# Fitting a nanobody to a Kribbella DUF600 protein

The surface this nanobody covers is built around a helix with a hydrophobic patch and a run of acidic side chains. Flanking it are a short alanine-bearing loop that leads into a strand and a segment near the C-terminus. The target is a DUF600 family protein from Kribbella, possibly a single domain of it.

Target: MSIPDQASLETIGLAMVKGVPEGWAKAVLTVSAVAATMETQLAVEMLDGSVEAGLSIDVEAQMACDDLRDAMYEEGKGTWYNAVFSVTPGDGIEAEFDYDNPPFDGGGTPDLLEDDQRAYPRDAVHLPSWHPSRSE

Starting nanobody: QVQLQESGGGLVQAGGSLRLSCAASGYTSRILRMGWYRQAPGKEREFVAAILSSGKTYYADSVKGRFTISRDNAKNTVYLQMNSLKPEDTAVYYCAARLIRSTGSYYWGQGTQVTVSS

The two are predicted to dock like this:
């Protein structure tokens, strides 16, 4: 059973709102990963309607995202390629995990994708049609 | 399992340099990430630097630009080159390794003392 680790979610959530000015309405962290490669982008929506995009989270939180991806590995099913974390004041962290769409909007190289299949193997039935390890 | 052995600590004057080594043995082919943490007296252990199996590196803000982590895959050894050392860098430095599919567990070395005098 692939269940997100509570400590990792708390680390990620705290990092997403660290240093955020008063008047914030929502923080959204998008994560894309394959093998040992990960990209993160943070956006903060303010109550006045402005958005600060393209922000980074600290390195310990980036490693927490990587640790979460590893911990969510399920034998034969692999782990997720993309995730979205959301925090609003008072509601804690929410997470959505995407196992089926390519990482980096399709910018992952075949070598990286094949390395990921070696590290987090998927059975053929769980391997997306676009994946280079798929043998048809 | 993985065993980690640190070396290279010592006493150095402010502005000086040291190079730490961490040799890994055991099931090293499953190492996802190796890195360094440090703990000063009376403080919590803090992250210093890490290198992933892909070669990607991470650094704490307090050491970025002064410390460089590197890896010798043939020897299963990571190095931490510490330049422009400050008294604030005084700590026990621990090597850490995270294995693939280890459910978040880290393996730790015994630690090596780094003392930076002014």

Nothing here is measured: structures and outcomes alike are computed predictions. Residues are numbered sequentially along each chain, with no antibody scheme. A script chooses the mutations, always in the binder, and each round is judged against the incumbent, the best design so far.

## Round 1: S53I/S54L/L99V

Problem: Is it true that S53I/S54L/L99V would leave binding unaffected?

Solution: No, predicted binding drops. Originally, S53 and S54 in CDR2 skim the target's loop around A36, and L99 in CDR3 grazes target D70. The variant has no reliable pose, so contacts cannot explain the loss or single out a mutation. The starting design remains the incumbent.

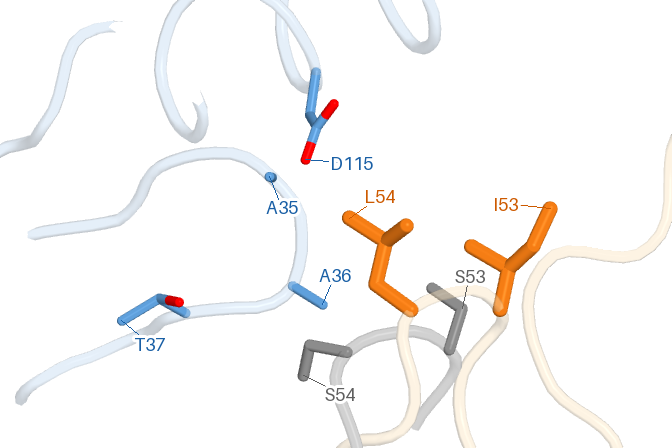
S53I and S54L near target A35, A36, T37 and D115, with old side chains gray, new ones orange and target residues blue. Dashes in these pictures mark polar contacts in a single prediction; the text counts only contacts that most of the models share.

## Round 2: S54N

Problem: Any binding penalty from S54N alone?

Solution: None; the model predicts a large bonus. Where serine only brushes target A36 and T37, asparagine rests against A36 and hydrogen-bonds to its backbone. A longer polar side chain plausibly suits a loop with accessible backbone. Other contacts rearrange too, with binder L32 reaching A36 and binder R98 pairing with target D66. S54N is carried forward.

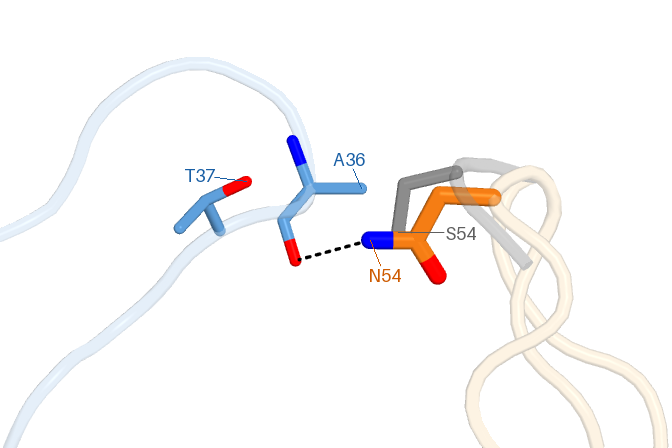
S54N beside target A36 and T37.

## Round 3: Y58L/S102N/G104N

Problem: Evaluate the effect of Y58L/S102N/G104N on affinity.

Solution: Predicted affinity falls sharply. In CDR2, leucine keeps tyrosine's contacts with target V59 and M63. In CDR3, however, the backbone hydrogen bonds from positions 102 and 104 to target D70 vanish, along with that of neighboring T103. A disturbed loop is a plausible cause, though no mutation is isolated. The incumbent stays.

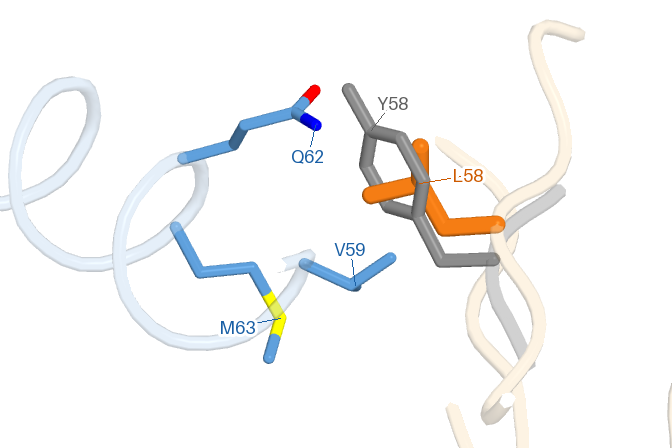
Y58L with target V59, Q62 and M63.

## Round 4: K56R

Problem: Say we engineer K56R into CDR2. Gain, loss, or no real change?

Solution: A large predicted loss. Lysine hardly meets target M38 and Q62, whereas arginine hydrogen-bonds to the backbone of target A36 and M38 and forms a salt bridge with D66. Meanwhile, binder L32 leaves A36 and binder R98 loses its own D66 bridge. The new contacts may disturb the existing fit, but they do not readily explain so large a drop. K56 stays.

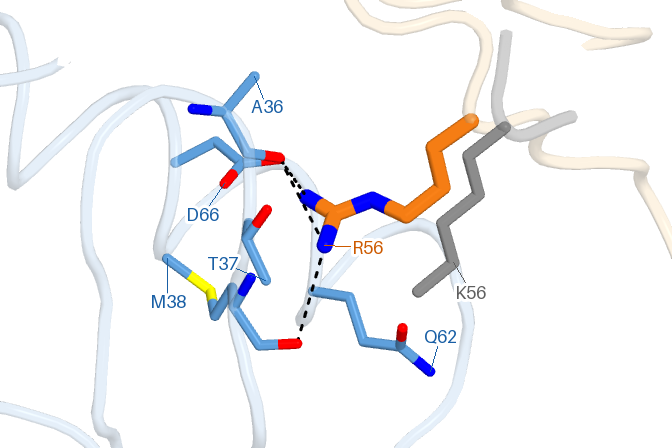
K56R among target A36, T37, M38, Q62 and D66.

## Round 5: Y106D

Problem: Which direction does binding move with Y106D in CDR3?

Solution: Downward, the model says. Tyrosine leans against target D67 and hydrogen-bonds to it, while aspartate finds no lasting contact. Binder R33 and R98 also lose their bridges to target D66. A short, negative side chain is probably a poor match for this acidic helix. Y106 stays.

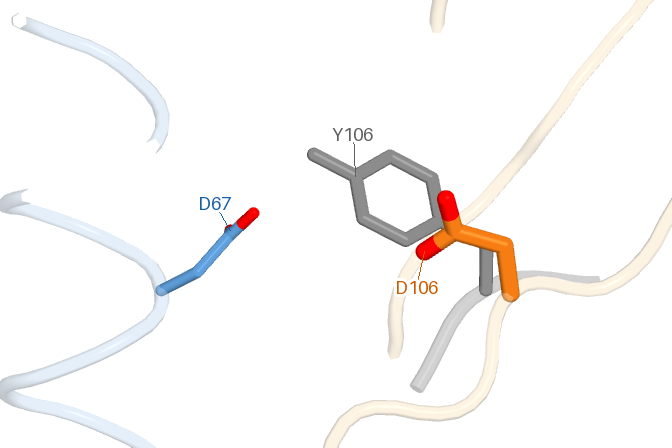
Y106D near target D67.

## Round 6: I100T

Problem: Tag I100T with one of: better, worse, tie.

Solution: A predicted tie. This CDR3 isoleucine touches target A119, while threonine merely grazes target D70. The pose shifts, with binder L32 moving from the alanine loop to the acidic helix. The A119 contact seems dispensable or compensated for. The incumbent stands.

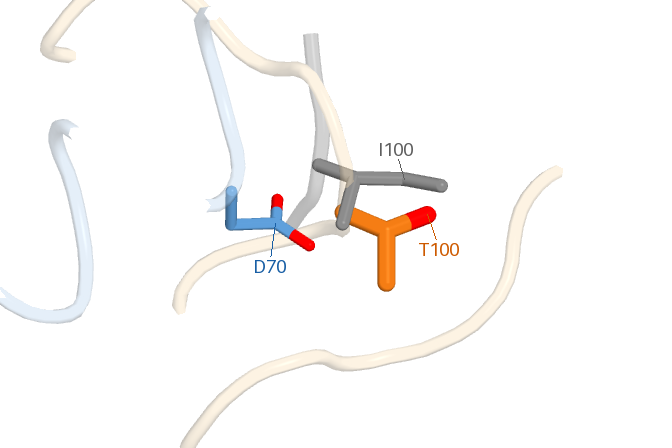
I100T near target D70, with the old binder overlaid on the new pose.

## Round 7: L52Y

Problem: Would L52Y in CDR2 leave binding unaffected?

Solution: No, binding is predicted to rise. Leucine scarcely reaches target A36. Tyrosine lies against both A36 and D66 and hydrogen-bonds to D66. Its ring appears to span the gap between loop and helix, with a hydroxyl well suited to the carboxylate. L52Y joins S54N in the incumbent.

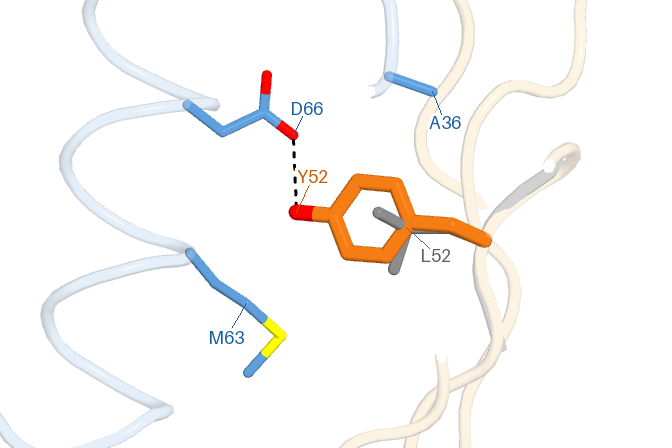
L52Y with target A36, M63 and D66.

## Round 8: R33F

Problem: Any binding penalty from R33F in CDR1?

Solution: Yes, a heavy predicted penalty. Arginine does double duty, lying along target M63 and forming salt bridges with D66 and D67. Phenylalanine keeps only the M63 contact, probably leaving the acids short of a partner. R33 stays.

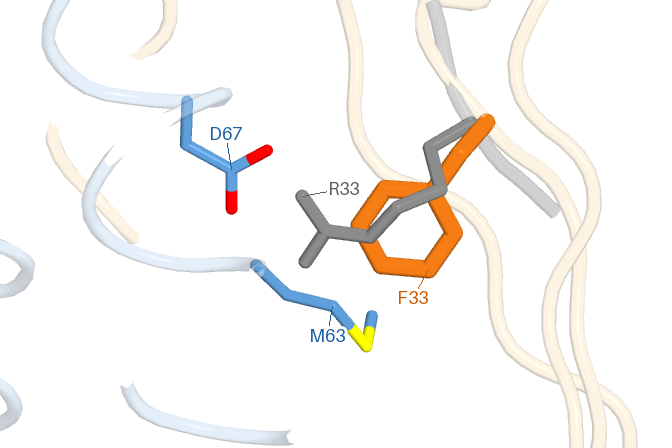
R33F by target M63 and D67, with the old binder overlaid on the new pose.

## Round 9: R98N

Problem: How does R98N in CDR3 affect affinity?

Solution: There is no discernible effect on predicted affinity. Arginine bridges to target D66 and D67 and touches D70, yet asparagine makes no persistent contact. Perhaps binder R33, which pairs with the same acids, makes these bridges redundant. The incumbent keeps R98.

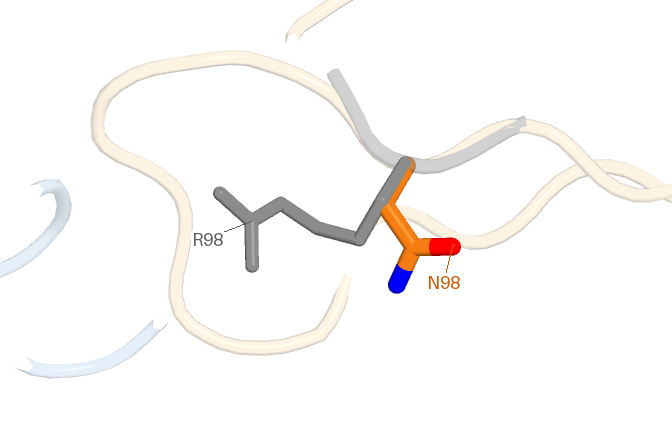
R98N, with the old binder overlaid on the new pose and no target residue close enough to draw.

## Round 10: I100R

Problem: Suppose we introduce I100R. Gain, loss, or no real change?

Solution: No real change is predicted. Like threonine, arginine gives up the contact with target A119 and only skims D70, forming no salt bridge. A positive charge near an acid does not guarantee pairing, and this position looks tolerant. I100 stays.

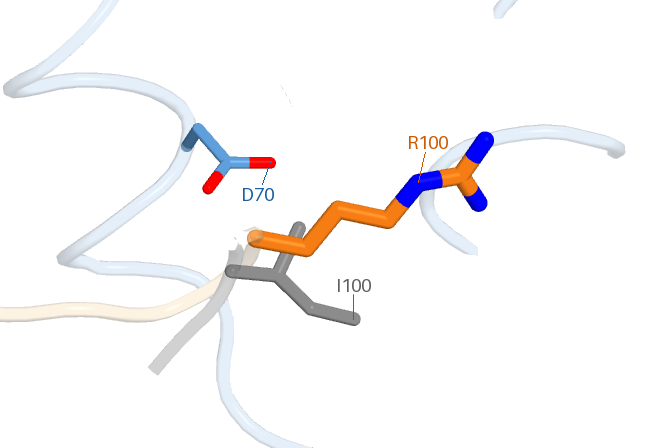
I100R near target D70, with the old binder overlaid on the new pose.

## Round 11: Y106F

Problem: Which way does binding move with Y106F?

Solution: Steeply downward in the prediction. Removing just the hydroxyl costs both the hydrogen bond to target D67 and the ring's stable contact there. Together with Y106D, this suggests the position needs a hydrogen-bond donor with tyrosine's reach. The contacts do not explain why phenylalanine suffers more than aspartate. Y106 stays.

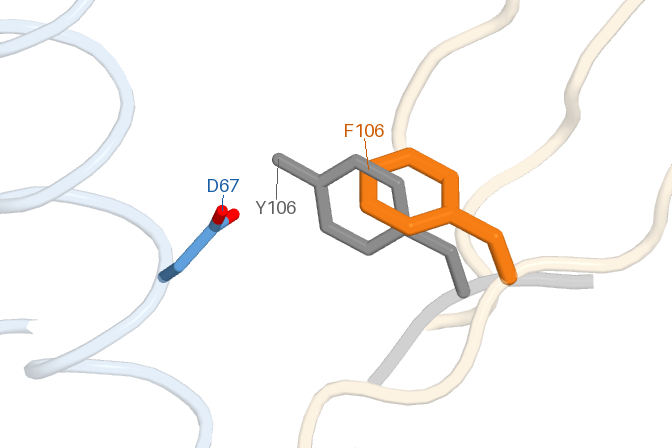
Y106F near target D67.

## Round 12: R33M

Problem: Is R33M better, worse, or a tie?

Solution: Worse, by the model's estimate. Methionine is long and flexible like arginine, but uncharged. It loses the bridges to target D66 and D67 and only brushes M63. Both neutral replacements fare poorly, which points to the charge as important. R33 stays.

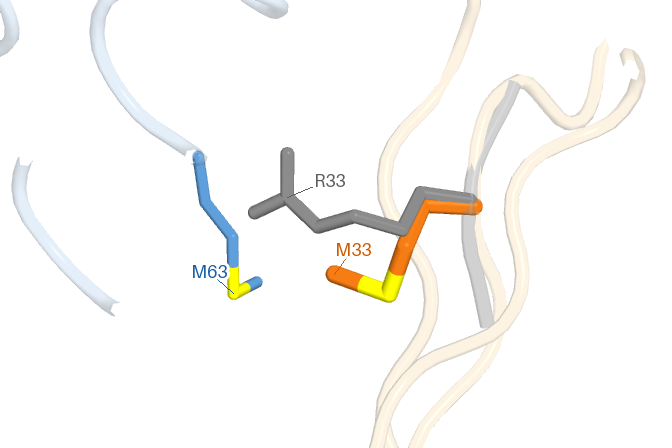
R33M by target M63, with the old binder overlaid on the new pose.

## Round 13: L32R/Y59L/T103N

Problem: Is it true that L32R/Y59L/T103N would leave binding unaffected?

Solution: No, predicted binding rises. In CDR1, R32 retains leucine's contact with target A36 and extends to A35, hydrogen-bonding to its backbone. Binder position 59, in CDR2, still only grazes target V59, and position 103, in CDR3, keeps its backbone bond to target D70. Binder Y52 and I100 also pick up target M63 and Y120, respectively. Credit cannot be divided among the mutations, and all three are carried forward.

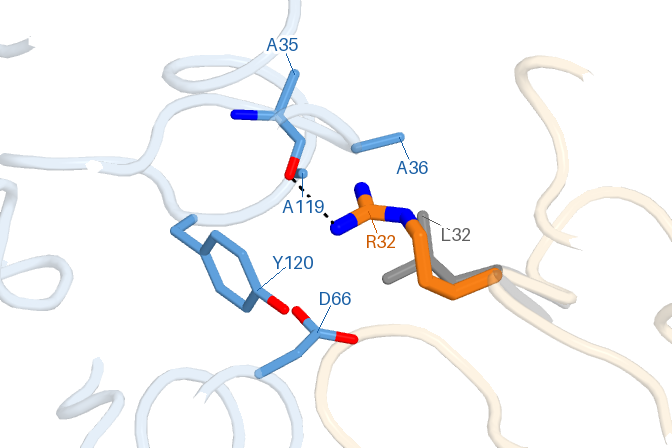
L32R with target A35, A36, D66, A119 and Y120.

## Round 14: R32I

Problem: Any binding penalty from R32I?

Solution: None is predicted, and no bonus either. Isoleucine keeps the contact with target A36 but loses A35 and the hydrogen bond. That bond is therefore unlikely to explain the previous gain by itself. The incumbent keeps R32.

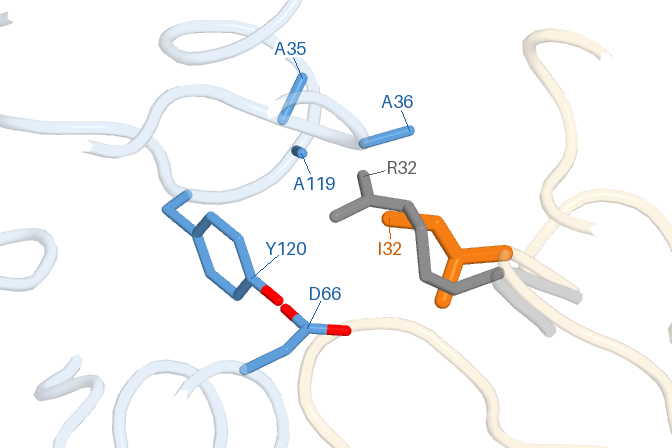
R32I with target A35, A36, D66, A119 and Y120.

## Round 15: S53D

Problem: Evaluate the effect of S53D on affinity.

Solution: Predicted affinity is essentially unchanged. Serine and aspartate both sit at the fringe of target A36. Binder N54 loses its hydrogen bond to that residue, while binder R98 gains a bridge to target D70. These changes may offset each other, or that bond may be only part of asparagine's benefit. S53 stays.

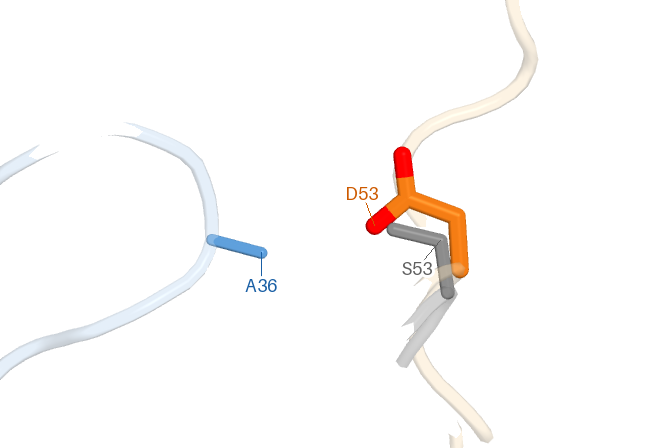
S53D beside target A36.

## Round 16: Y58H

Problem: Say we engineer in Y58H. Gain, loss, or no real change?

Solution: The model sees no real change. Histidine preserves tyrosine's contacts with target V59 and M63 but gives up Q62, hydrogen bond included. A smaller ring seems sufficient to cover this hydrophobic patch. The incumbent stands.

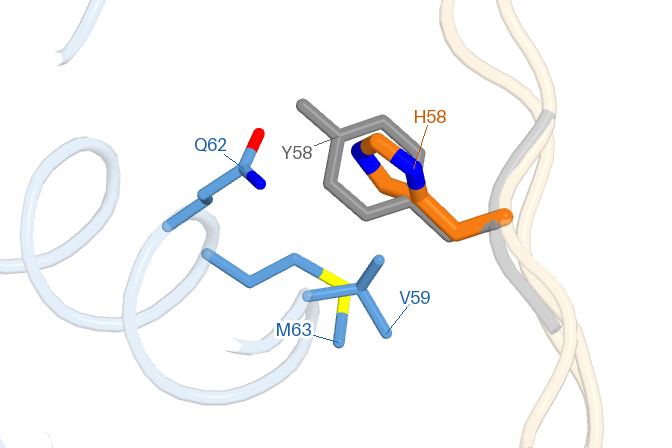
Y58H with target V59, Q62 and M63.

## What this target wants

The best design comes from round 13 and carries L32R/L52Y/S54N/Y59L/T103N. It has a confidently modelled interface and is predicted to bind far better than the start.

Final nanobody: QVQLQESGGGLVQAGGSLRLSCAASGYTSRIRRMGWYRQAPGKEREFVAAIYSNGKTYLADSVKGRFTISRDNAKNTVYLQMNSLKPEDTAVYYCAARLIRSNGSYYWGQGTQVTVSS

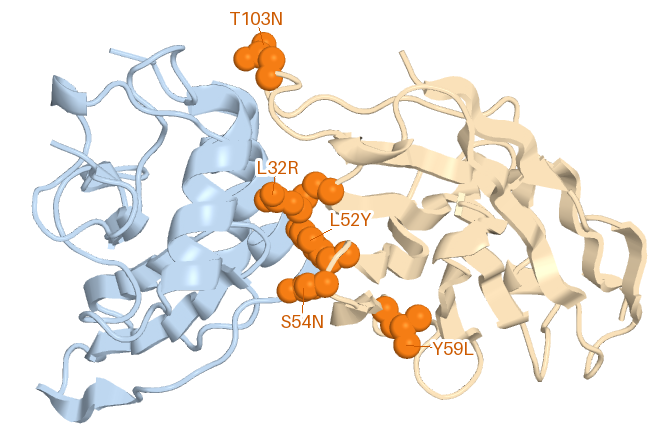
The final complex, with the target pale blue, the binder pale orange and side chains that differ from the start as orange spheres.

On the acidic helix, the predictions favor well-placed hydrogen-bond donors and positive charge: binder R33 for target D66 and D67, binder Y52 for D66, and binder Y106 for D67. At the target's A36 loop, they favor a polar asparagine at binder position 54.

The modelled interface also has the CDR3 backbone from 101 to 104 cradling target D70, and binder R101 lying against target Y73 and Y120. Rings at binder positions 47 and 58 cover the patch around target M63. Positions 47 and 101 are never varied, so their importance is inferred from structure alone. Binder positions 32, 53, 58, 98 and 100 tolerate the single substitutions tried.

The predictions argue against hydrophobic replacements for R33, removing the Y106 hydroxyl, and arginine at position 56, despite its extra contacts. They also call for caution with combinations that loosen CDR3's hold on target D70.